Target, the L-amino acid N-acyltransferase YncA from Bacillaceae: MYCRRAVKEDIEEIQDIAIQSWHDTYEGLIPRDVQDAFLNKAYSKERLEQRINKANMFVCEKAGHMIGFAGFFYETPTHAEVSAIYVLPGAQREGVGSALMRHLWAHMQNVENLYVDIESGNEKAENFYQSLGFKQEQEFEEVFEGFTLQTKRFRLQAK

Starting antibody Fv: VH: DVKLVESGGGLVKLGGSLKLSCAASGFTNQTSWTSWVRQTPEKRLELVAVIDELGSDTYYPDTVKGRFTISRDNAQNTLYLQMSSLKSEDTALYYCARKVKGRFDVRFYWGQGTTLTVSS VL: DVVMTQTPLSLPVSLGDQASISCRSSQSVDTDWQFSRLHWYLQKPGQSPKLLIYKVSNRASGVPDRFSGSGSGTDFTLKISRVEAEDLGVYFCSQTYAYTITFGGGTKLEIK

Co-folded model of the target and the binder:
């Protein structure tokens, strides 16, 4: 298993992983048409090129095939947000998410607080981030593509 | 039903100190990123400080770094700006601005502002 | 810091004219899952800045459809299709990407 920075040639595989992971993860939590509206915007070729150019996006490969990707961004010099950690449904629970998270962390600089927002009802993601030491701090409503979500915000204090 | 009210502005001599307050209402059981933004007499809008939800992460531009301190009391829903070593360029209308909760919402609520005048 | 450059600084118009205001950022204001964190405010005399357009092209509540925003990356435009008297004032672009809030220098929309 090998994690590296994403490159533009990875875009189609990232799109496929995003679609498969979203449809699997958010079934019953977010309507399919809301999911697809977001995917068409956030994971378009143009948008992924911009995200890859910022060099804050990473992929993990196994046997020459991409099995997951992750990304982050800075909100302040000491505050970062995990924007995505997604693993193919068939490759989950093989340590890919943890490897991606460790890879993200190794590429962050001066971060004192790392945050992730998780949709309520996504128990797999909640358990995953808690196992990494994240603690829930808040829960709130937000509007996502016209749909109201209940969202939990988790924090990891840097070490 | 969300409201932000700044207070504590006034006339201060060069080198003086003053503490501004921002009382928030309608944010029950929630915290979010909050900022002080000033408007100069020339009508320029400038960020002066940012503080995160818990008060653990702050940012200051170089123009005020070391002179201004942002803080918050989440139990009283109040934001503060402690200013010291005041200069004539600190004369401005100071706004409290608080982010709408949610990662997909990037709007801010604004108060009415409180005026600081630094006299020579 | 992200520097925001607005042009023009003064925009004299006649009522009914189309108006166009440009905003350029020193770096991209896009995030991983948000397009651009670029907003427009209108400030009338004696008032606080009022949100007009958020995330490039979304009109805030109560904003007439004669206001439109466009752009991506580093280049953004606010257009007013037919200027009315209530539209006069100072327009600011603003970014909230990364770790700061920064503003353009403002554009005063005024009668010729």
């Amino acid at each position: 298993m090998y994690c590296r920075r994403a490159v533009k040639e990875d875009i189609e595989e990232i799109q496929d992983i995003a679609i498969q992971s979203w449809h699997d993860t958010y079934e019953g939590l977010i309507p399919r048409d809301v999911q697809d509206a977001f995917l068409n915007k956030a994971y378009s070729k143009e948008r992924l090129e911009q995200r890859i150019n910022k060099a804050n996006m990473f992929v993990c490969e196994k046997a020459g095939h991409m099995i997951g990707f992750a990304g982050f961004f800075y909100e302040t010099p000491t505050h970062a947000e995990v924007s995505a950690i997604y693993v193919l449904p068939g490759a989950q629970r093989e340590g890919v998410g943890s490897a991606l998270m460790r890879h993200l962390w190794a590429h962050m600089q001066n971060v004192e607080n790392l945050y992730v927002d998780i949709e309520s009802g996504n128990e797999k993601a909640e358990n995953f981030y808690q196992s990494l030491g994240f603690k829930q701090e808040q829960e709130f409503e937000e509007v996502f593509e016209g749909f109201t979500l209940q969202t939990k915000r988790f924090r990891l204090q840097a070490k | 039903d969300v409201k932000l009210v700044e207070s504590g502005g006034g006339l201060v001599k060069l080198g003086g100190s003053l503490k501004l307050s921002c009382a928030a209402s309608g944010f029950t059981n929630q915290t979010s990123w909050t900022s002080w933004v000033r408007q100069t007499p020339e009508k320029r809008l400038e960020l002066v400080a940012v503080i995160d939800e818990l008060g653990s992460d702050t940012y200051y531009p170089d123009t005020v770094k070391g002179r201004f301190t942002i803080s918050r009391d989440n139990a009283q829903n109040t934001l503060y700006l402690q200013m010291s070593s005041l200069k004539s360029e600190d004369t401005a209308l100071y706004y409290c601005a608080r982010k709408v909760k949610g990662r997909f919402d990037v709007r801010f609520y604004w108060g009415q502002g409180t005026t600081l005048t630094v006299s020579s | 810091d992200v520097v925001m450059t607005q042009t023009p600084l003064s925009l004299p118009v006649s009522l009914g004219d189309q108006a166009s205001i440009s905003c350029r950022s020193s770096q991209s204001v896009d995030t991983d899952w948000q397009f651009s964190r670029l907003h427009w405010y209108l400030q009338k005399p004696g008032q606080s800045p009022k949100l007009l357009i958020y995330k490039v092209s979304n009109r805030a509540s109560g904003v007439p459809d004669r206001f439109s925003g466009s752009g991506s990356g580093t280049d953004f435009t606010l257009k007013i299709s037919r200027v009315e008297a209530e539209d006069l004032g100072v327009y600011f672009c603003s970014q909230t990407y990364a770790y700061t809030i920064t503003f353009g220098g403002g554009t005063k929309l005024e009668i010729k």

The site ran from a helical patch carrying Phe38 and the basic Lys41, Arg47, Arg51 and Lys54 across a set of strands mixing aromatic residues (Phe73, Phe140, Phe144) with charged ones (Glu75, Asp117, Glu142, Arg153). Below, H: and L: mark the binder's heavy and light chains, numbered sequentially along each, and unprefixed residues belong to the target. All structures and binding outcomes were computational estimates, and none was measured.

## Step 1: L:Asp32

L:p.Asp32Gln was predicted to weaken binding greatly. In CDR-L1, the aspartate had hydrogen-bonded to Ser83 and the Phe72 backbone and lain against Phe73, while its own backbone bonded to Arg51. The glutamine variant could not be placed reliably on the target. Its extra length or missing charge may have suited this spot poorly, and the starting design was kept.

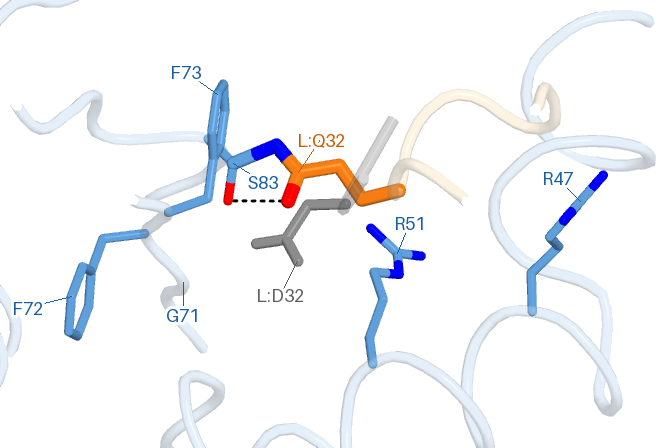
L:p.Asp32Gln near Arg51, Phe72, Phe73 and Ser83, with the old side chain gray, the new one orange and target residues blue. Dashes in these pictures mark polar contacts in a single prediction; the text counts only contacts that most of the models share.

## Step 2: H:Leu54

With H:p.Leu54Thr, predicted binding weakened. The CDR-H2 leucine had rested against Arg155. A shorter, more polar threonine might cover that arginine less well, but the model gave no dependable pose in which to check. Leucine stayed.

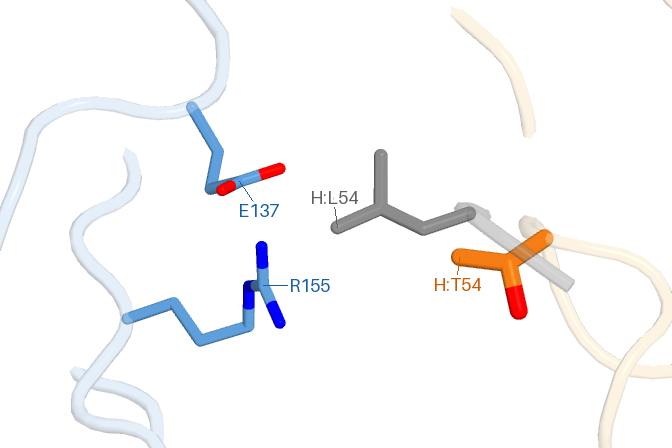
H:p.Leu54Thr beside Glu137 and Arg155.

## Step 3: L:Trp33

L:p.Trp33Tyr was predicted to strengthen binding, and this became the best design so far. The CDR-L1 tryptophan had packed against Phe38, Phe73 and Ser83, whereas tyrosine kept only Phe73. That reduced contact did not explain the gain, though a smaller aromatic ring may have been easier to accommodate.

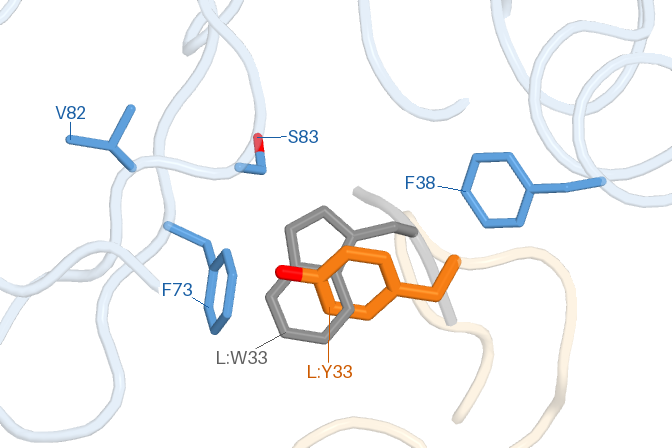
L:p.Trp33Tyr among Phe38, Phe73, Val82 and Ser83.

## Step 4: H:Phe104, L:Asp32 and L:Phe35

The combination H:p.Phe104Tyr + L:p.Asp32Ala + L:p.Phe35Glu was predicted to weaken binding sharply and was dropped. H:Phe104 in CDR-H3 had nestled against Phe38, Glu142 and Phe144. In CDR-L1, L:Asp32 had leaned on Arg51 and L:Phe35 had grazed Arg47. No trustworthy complex emerged. Adding a hydroxyl to a largely hydrophobic patch or removing the aspartate could each have hurt, but their effects could not be separated.

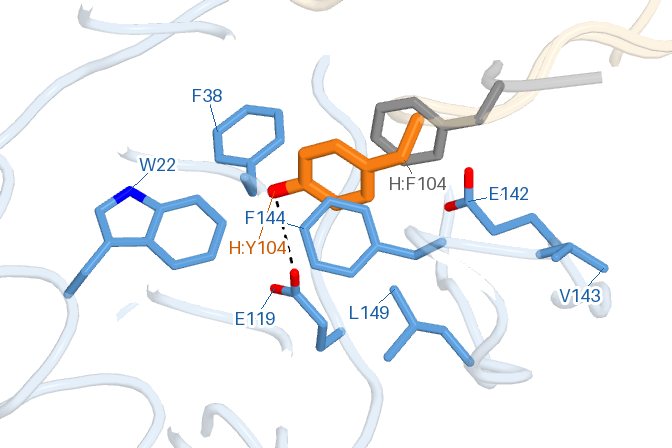
H:p.Phe104Tyr with Phe38, Glu142, Phe144 and Leu149 among its neighbors.

## Step 5: H:Arg103

A large weakening of binding was predicted for H:p.Arg103Lys. This CDR-H3 arginine had formed a salt bridge and a backbone hydrogen bond with Glu142, and had also packed on Asp117 and bonded to its backbone. Lysine preserved the charge, yet its pose was uncertain. The site therefore probably needed the reach and flat, multidirectional hydrogen bonding of the guanidinium group. Arginine was retained.

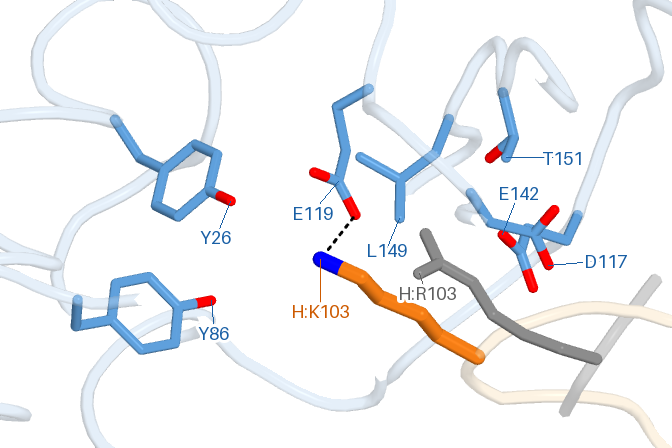
H:p.Arg103Lys near Asp117, Glu119, Glu142 and Thr151.

## Step 6: L:Gln34

L:p.Gln34Gly was predicted to strengthen binding greatly and was carried forward alongside L:Tyr33. The CDR-L1 glutamine had pressed on Phe38, Lys41 and Ala42, with a backbone hydrogen bond to Arg47. Glycine merely brushed Lys41, Ala42 and Arg47, while H:Phe104 gained packing against Leu149. Removing the side chain may have relieved crowding or freed the loop backbone, letting the rest of the antibody settle better.

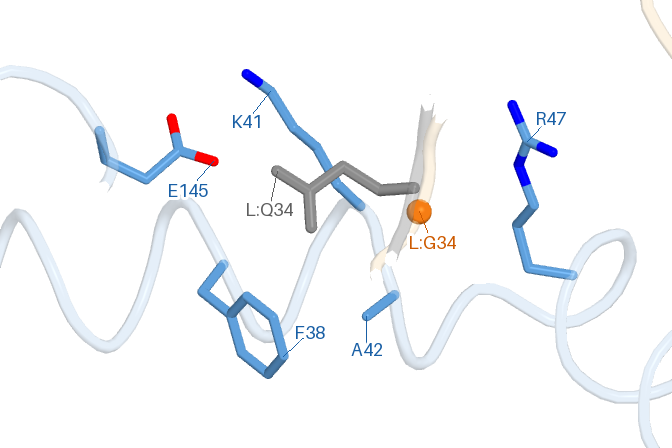
L:p.Gln34Gly facing Phe38, Lys41, Ala42 and Arg47.

## Step 7: H:Glu53

H:p.Glu53Ile left predicted binding essentially unchanged and was not adopted. The CDR-H2 glutamate had made a salt bridge to Arg153, while isoleucine found no lasting partner. H:Thr31 also lost its backbone hydrogen bond to Gln138. The salt bridge apparently contributed little, as is common when water competes for both charges.

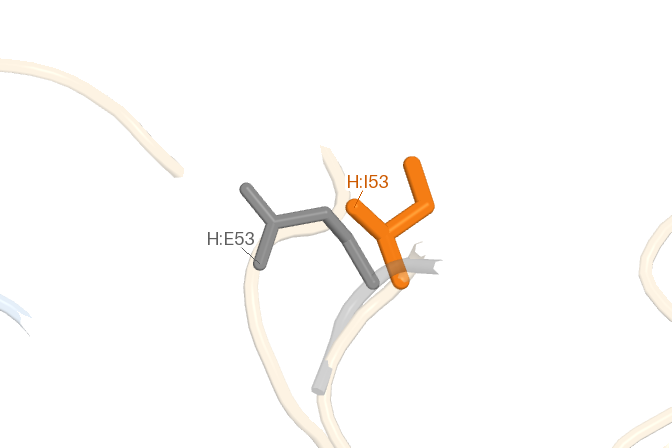
H:p.Glu53Ile with the old binder laid onto the new pose, and no target residue near enough to draw.

## Step 8: H:Gly102, H:Phe104 and L:Phe35

Together, H:p.Gly102Trp + H:p.Phe104Met + L:p.Phe35Trp were predicted to weaken binding severely. H:Gly102 in CDR-H3 had only skimmed Phe140 and Glu142, as L:Phe35 had Arg47, whereas H:Phe104 had been seated among Phe38, Glu142, Phe144 and Leu149. The variant had no reliable pose and was discarded. Losing that ring was a plausible cause, but so was crowding by either tryptophan.

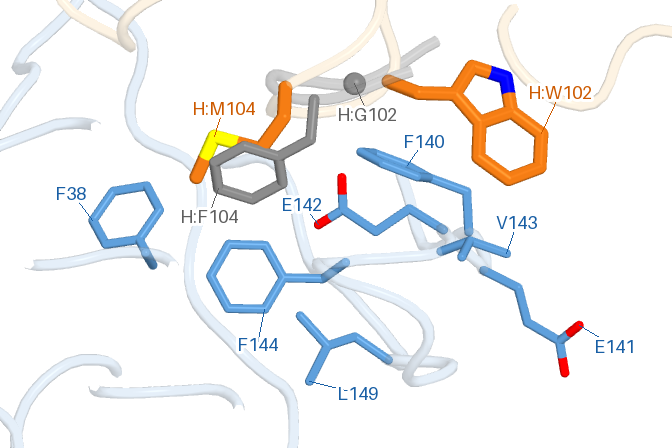
H:p.Gly102Trp + H:p.Phe104Met near Phe38, Phe140, Glu142, Phe144 and Leu149.

## Step 9: H:Glu53, H:Lys101 and L:Asp30

For H:p.Glu53His + H:p.Lys101Asp + L:p.Asp30Trp, the prediction was weaker binding, so none was kept. Histidine traded the Arg153 salt bridge for packing and a hydrogen bond with Glu137. In CDR-H3, H:Asp101 removed a like-charge approach to Arg153 and bonded to it through the backbone, but gave up the lysine's packing on Phe140. In CDR-L1, L:Trp30 spread over Arg47, Gln50, Arg51 and Lys54, replacing the aspartate's salt bridge to Arg47 and hydrogen bonds to Gln50 and Lys54.

H:Phe104 and H:Asp105 gained contacts around Glu142, while H:Arg103 lost its bond to the Asp117 backbone. The basic helix may have preferred an acid to a large ring, although no substitution was isolated.

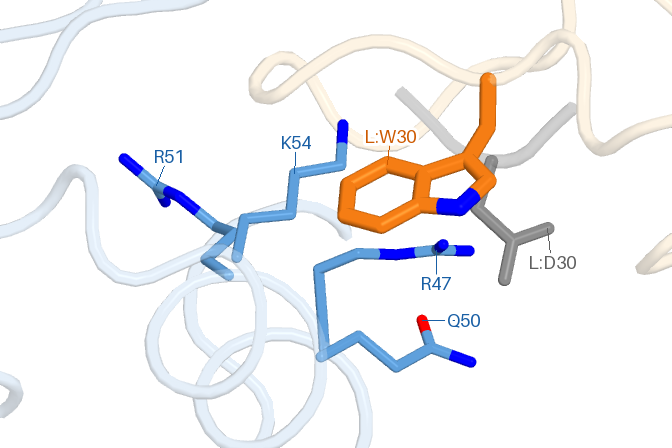
L:p.Asp30Trp against Arg47, Gln50, Arg51 and Lys54.

## Step 10: L:Tyr97

L:p.Tyr97Asp was predicted to weaken binding and was set aside. The CDR-L3 tyrosine had made only glancing contact with Lys54, and the shorter aspartate engaged nothing consistently despite its complementary charge. Elsewhere, H:Arg103 and L:Asp32 gained packing, but the heavy chain lost contacts with Thr76, Gln138 and Arg153. The tyrosine may thus have helped to orient the Fv.

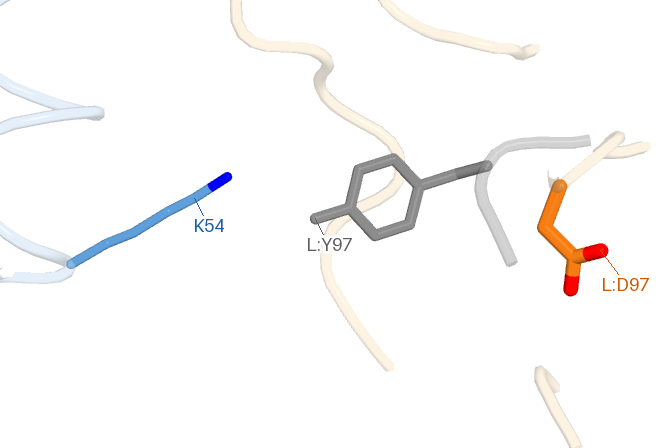
L:p.Tyr97Asp beside Lys54.

## Step 11: L:Asp32

Predicted binding weakened greatly with L:p.Asp32Arg, and aspartate stayed. By now it formed a salt bridge with Arg51 and a hydrogen bond with Ser83. Arginine lost both, simply lying against Arg51 and Phe73. Although H:Leu54 gained packing on Glu137, the H:Arg103 bond to Asp117, the H:Phe104 contact with Leu149 and the L:Asp30 bond to Lys54 disappeared. Together with the glutamine result, this suggested that the position needed a short, acidic side chain.

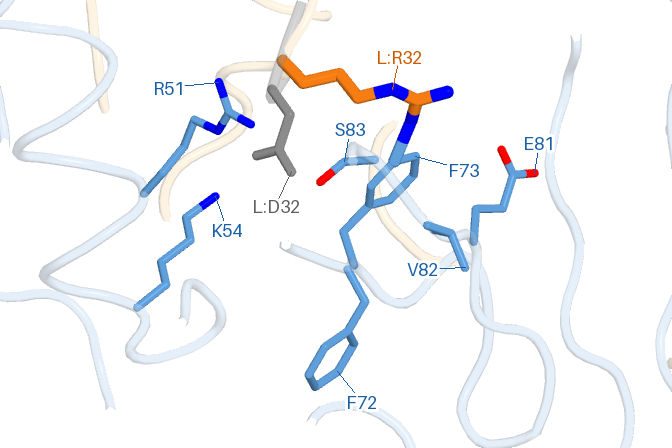
L:p.Asp32Arg among Arg51, Lys54, Phe73 and Ser83.

## Step 12: L:Gly34

L:p.Gly34Asp was predicted to weaken binding by a wide margin, so glycine remained. Where glycine had scarcely met the helix, aspartate packed on Lys41 but came near the like-charged Glu145. L:Tyr33 and H:Leu54 picked up contacts, but H:Phe104 left Leu149, L:Asp30 lost its Gln50 bond and L:Asp32 lost its salt bridge. Since neutral glutamine had also fared much worse than glycine, the side chain itself was probably a burden, with repulsion perhaps adding to it.

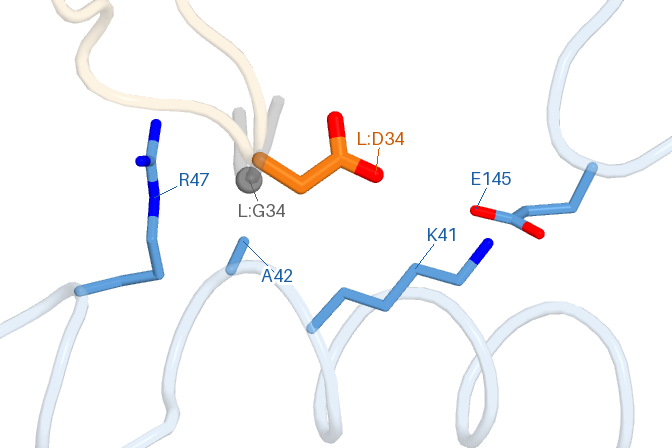
L:p.Gly34Asp near Lys41, Ala42, Arg47 and Glu145.

## Step 13: H:Leu54, L:Asp32 and L:Tyr33

H:p.Leu54Phe + L:p.Asp32Asn + L:p.Tyr33Phe was predicted to weaken binding greatly and went no further. H:Phe54 packed on Tyr115 and Arg155, where leucine had only lightly met Glu137 and Arg155. L:Phe33 kept the packing on Phe38, Phe73 and Ser83 that tyrosine made in the best design so far. L:Asn32 preserved the Ser83 hydrogen bond but lost the Arg51 salt bridge. That lost charge fitted the earlier results at L:32, though the other substitutions could have contributed.

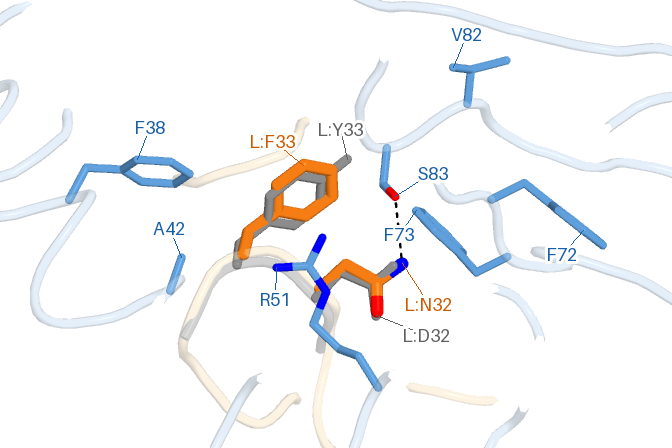
L:p.Asp32Asn + L:p.Tyr33Phe with Phe38, Arg51, Phe73 and Ser83.

## Step 14: H:Trp33, H:Val100 and H:Gly102

H:p.Trp33Tyr + H:p.Val100Arg + H:p.Gly102Leu was predicted to strengthen binding, and all three were kept. In CDR-H1, tyrosine packed on Glu75 as well as the tryptophan's partner Thr76. In CDR-H3, leucine packed on Phe140, which glycine had only skimmed, while H:Lys101 lost that contact. Neither valine nor arginine at H:100 held a steady contact with the target.

H:Asp52 gained packing on His79, and H:Glu53 exchanged its Arg153 salt bridge for hydrogen bonds to His79 and Tyr115. Hydrophobic cover for Phe140 and a closer CDR-H2 fit were plausible benefits, but credit could not be assigned to any one substitution.

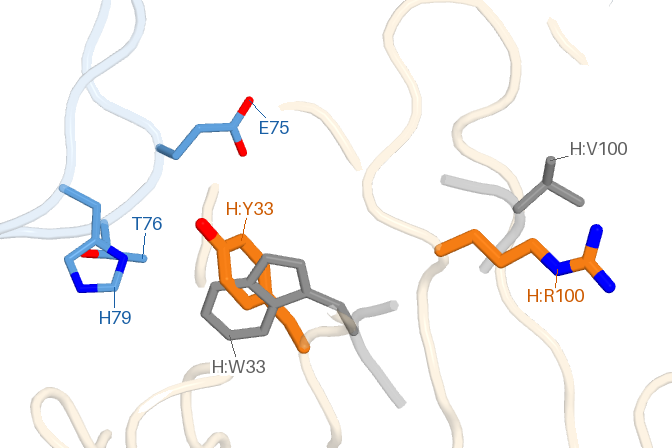
H:p.Trp33Tyr + H:p.Val100Arg, shown with Glu75, Thr76 and His79.

## What the target favored

The best design overall came from step 14: VH: DVKLVESGGGLVKLGGSLKLSCAASGFTNQTSYTSWVRQTPEKRLELVAVIDELGSDTYYPDTVKGRFTISRDNAQNTLYLQMSSLKSEDTALYYCARKRKLRFDVRFYWGQGTTLTVSS VL: DVVMTQTPLSLPVSLGDQASISCRSSQSVDTDYGFSRLHWYLQKPGQSPKLLIYKVSNRASGVPDRFSGSGSGTDFTLKISRVEAEDLGVYFCSQTYAYTITFGGGTKLEIK

It carried H:p.Trp33Tyr + H:p.Val100Arg + H:p.Gly102Leu + L:p.Trp33Tyr + L:p.Gln34Gly. Its interface was modelled with confidence, and its predicted binding was much stronger than that of the start.

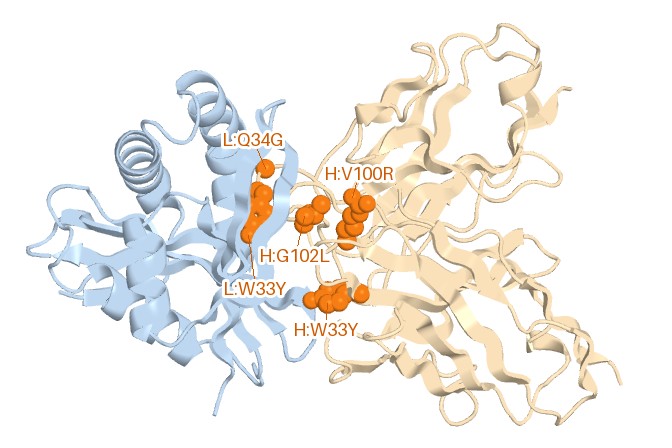
The final complex, with the target pale blue, the binder pale orange and side chains that differ from the start as orange spheres.

The predictions most clearly favored arginine at H:103 for the acidic Asp117 and Glu142, aspartate at L:32 for Arg51 and Ser83, and glycine at L:34 beside the helix. They also preferred tyrosine to tryptophan at L:33, where it finally packed on Phe38, Phe73 and Ser83 and bonded to Glu81. Leucine at H:54 and tyrosine at L:97 each outperformed a smaller polar replacement.

Less direct support, from grouped substitutions and modelled contacts, went to phenylalanine at H:104 in the Phe38, Phe144 and Leu149 patch, leucine at H:102 over Phe140, tyrosine at H:33 by Glu75 and Thr76, and an acid at L:30 facing Arg47. The salt bridge from H:53 to Arg153 appeared dispensable. The predictions argued against lysine at H:103, against lengthening L:32 or changing its charge, and against adding a side chain at L:34, even one that made new contacts of its own.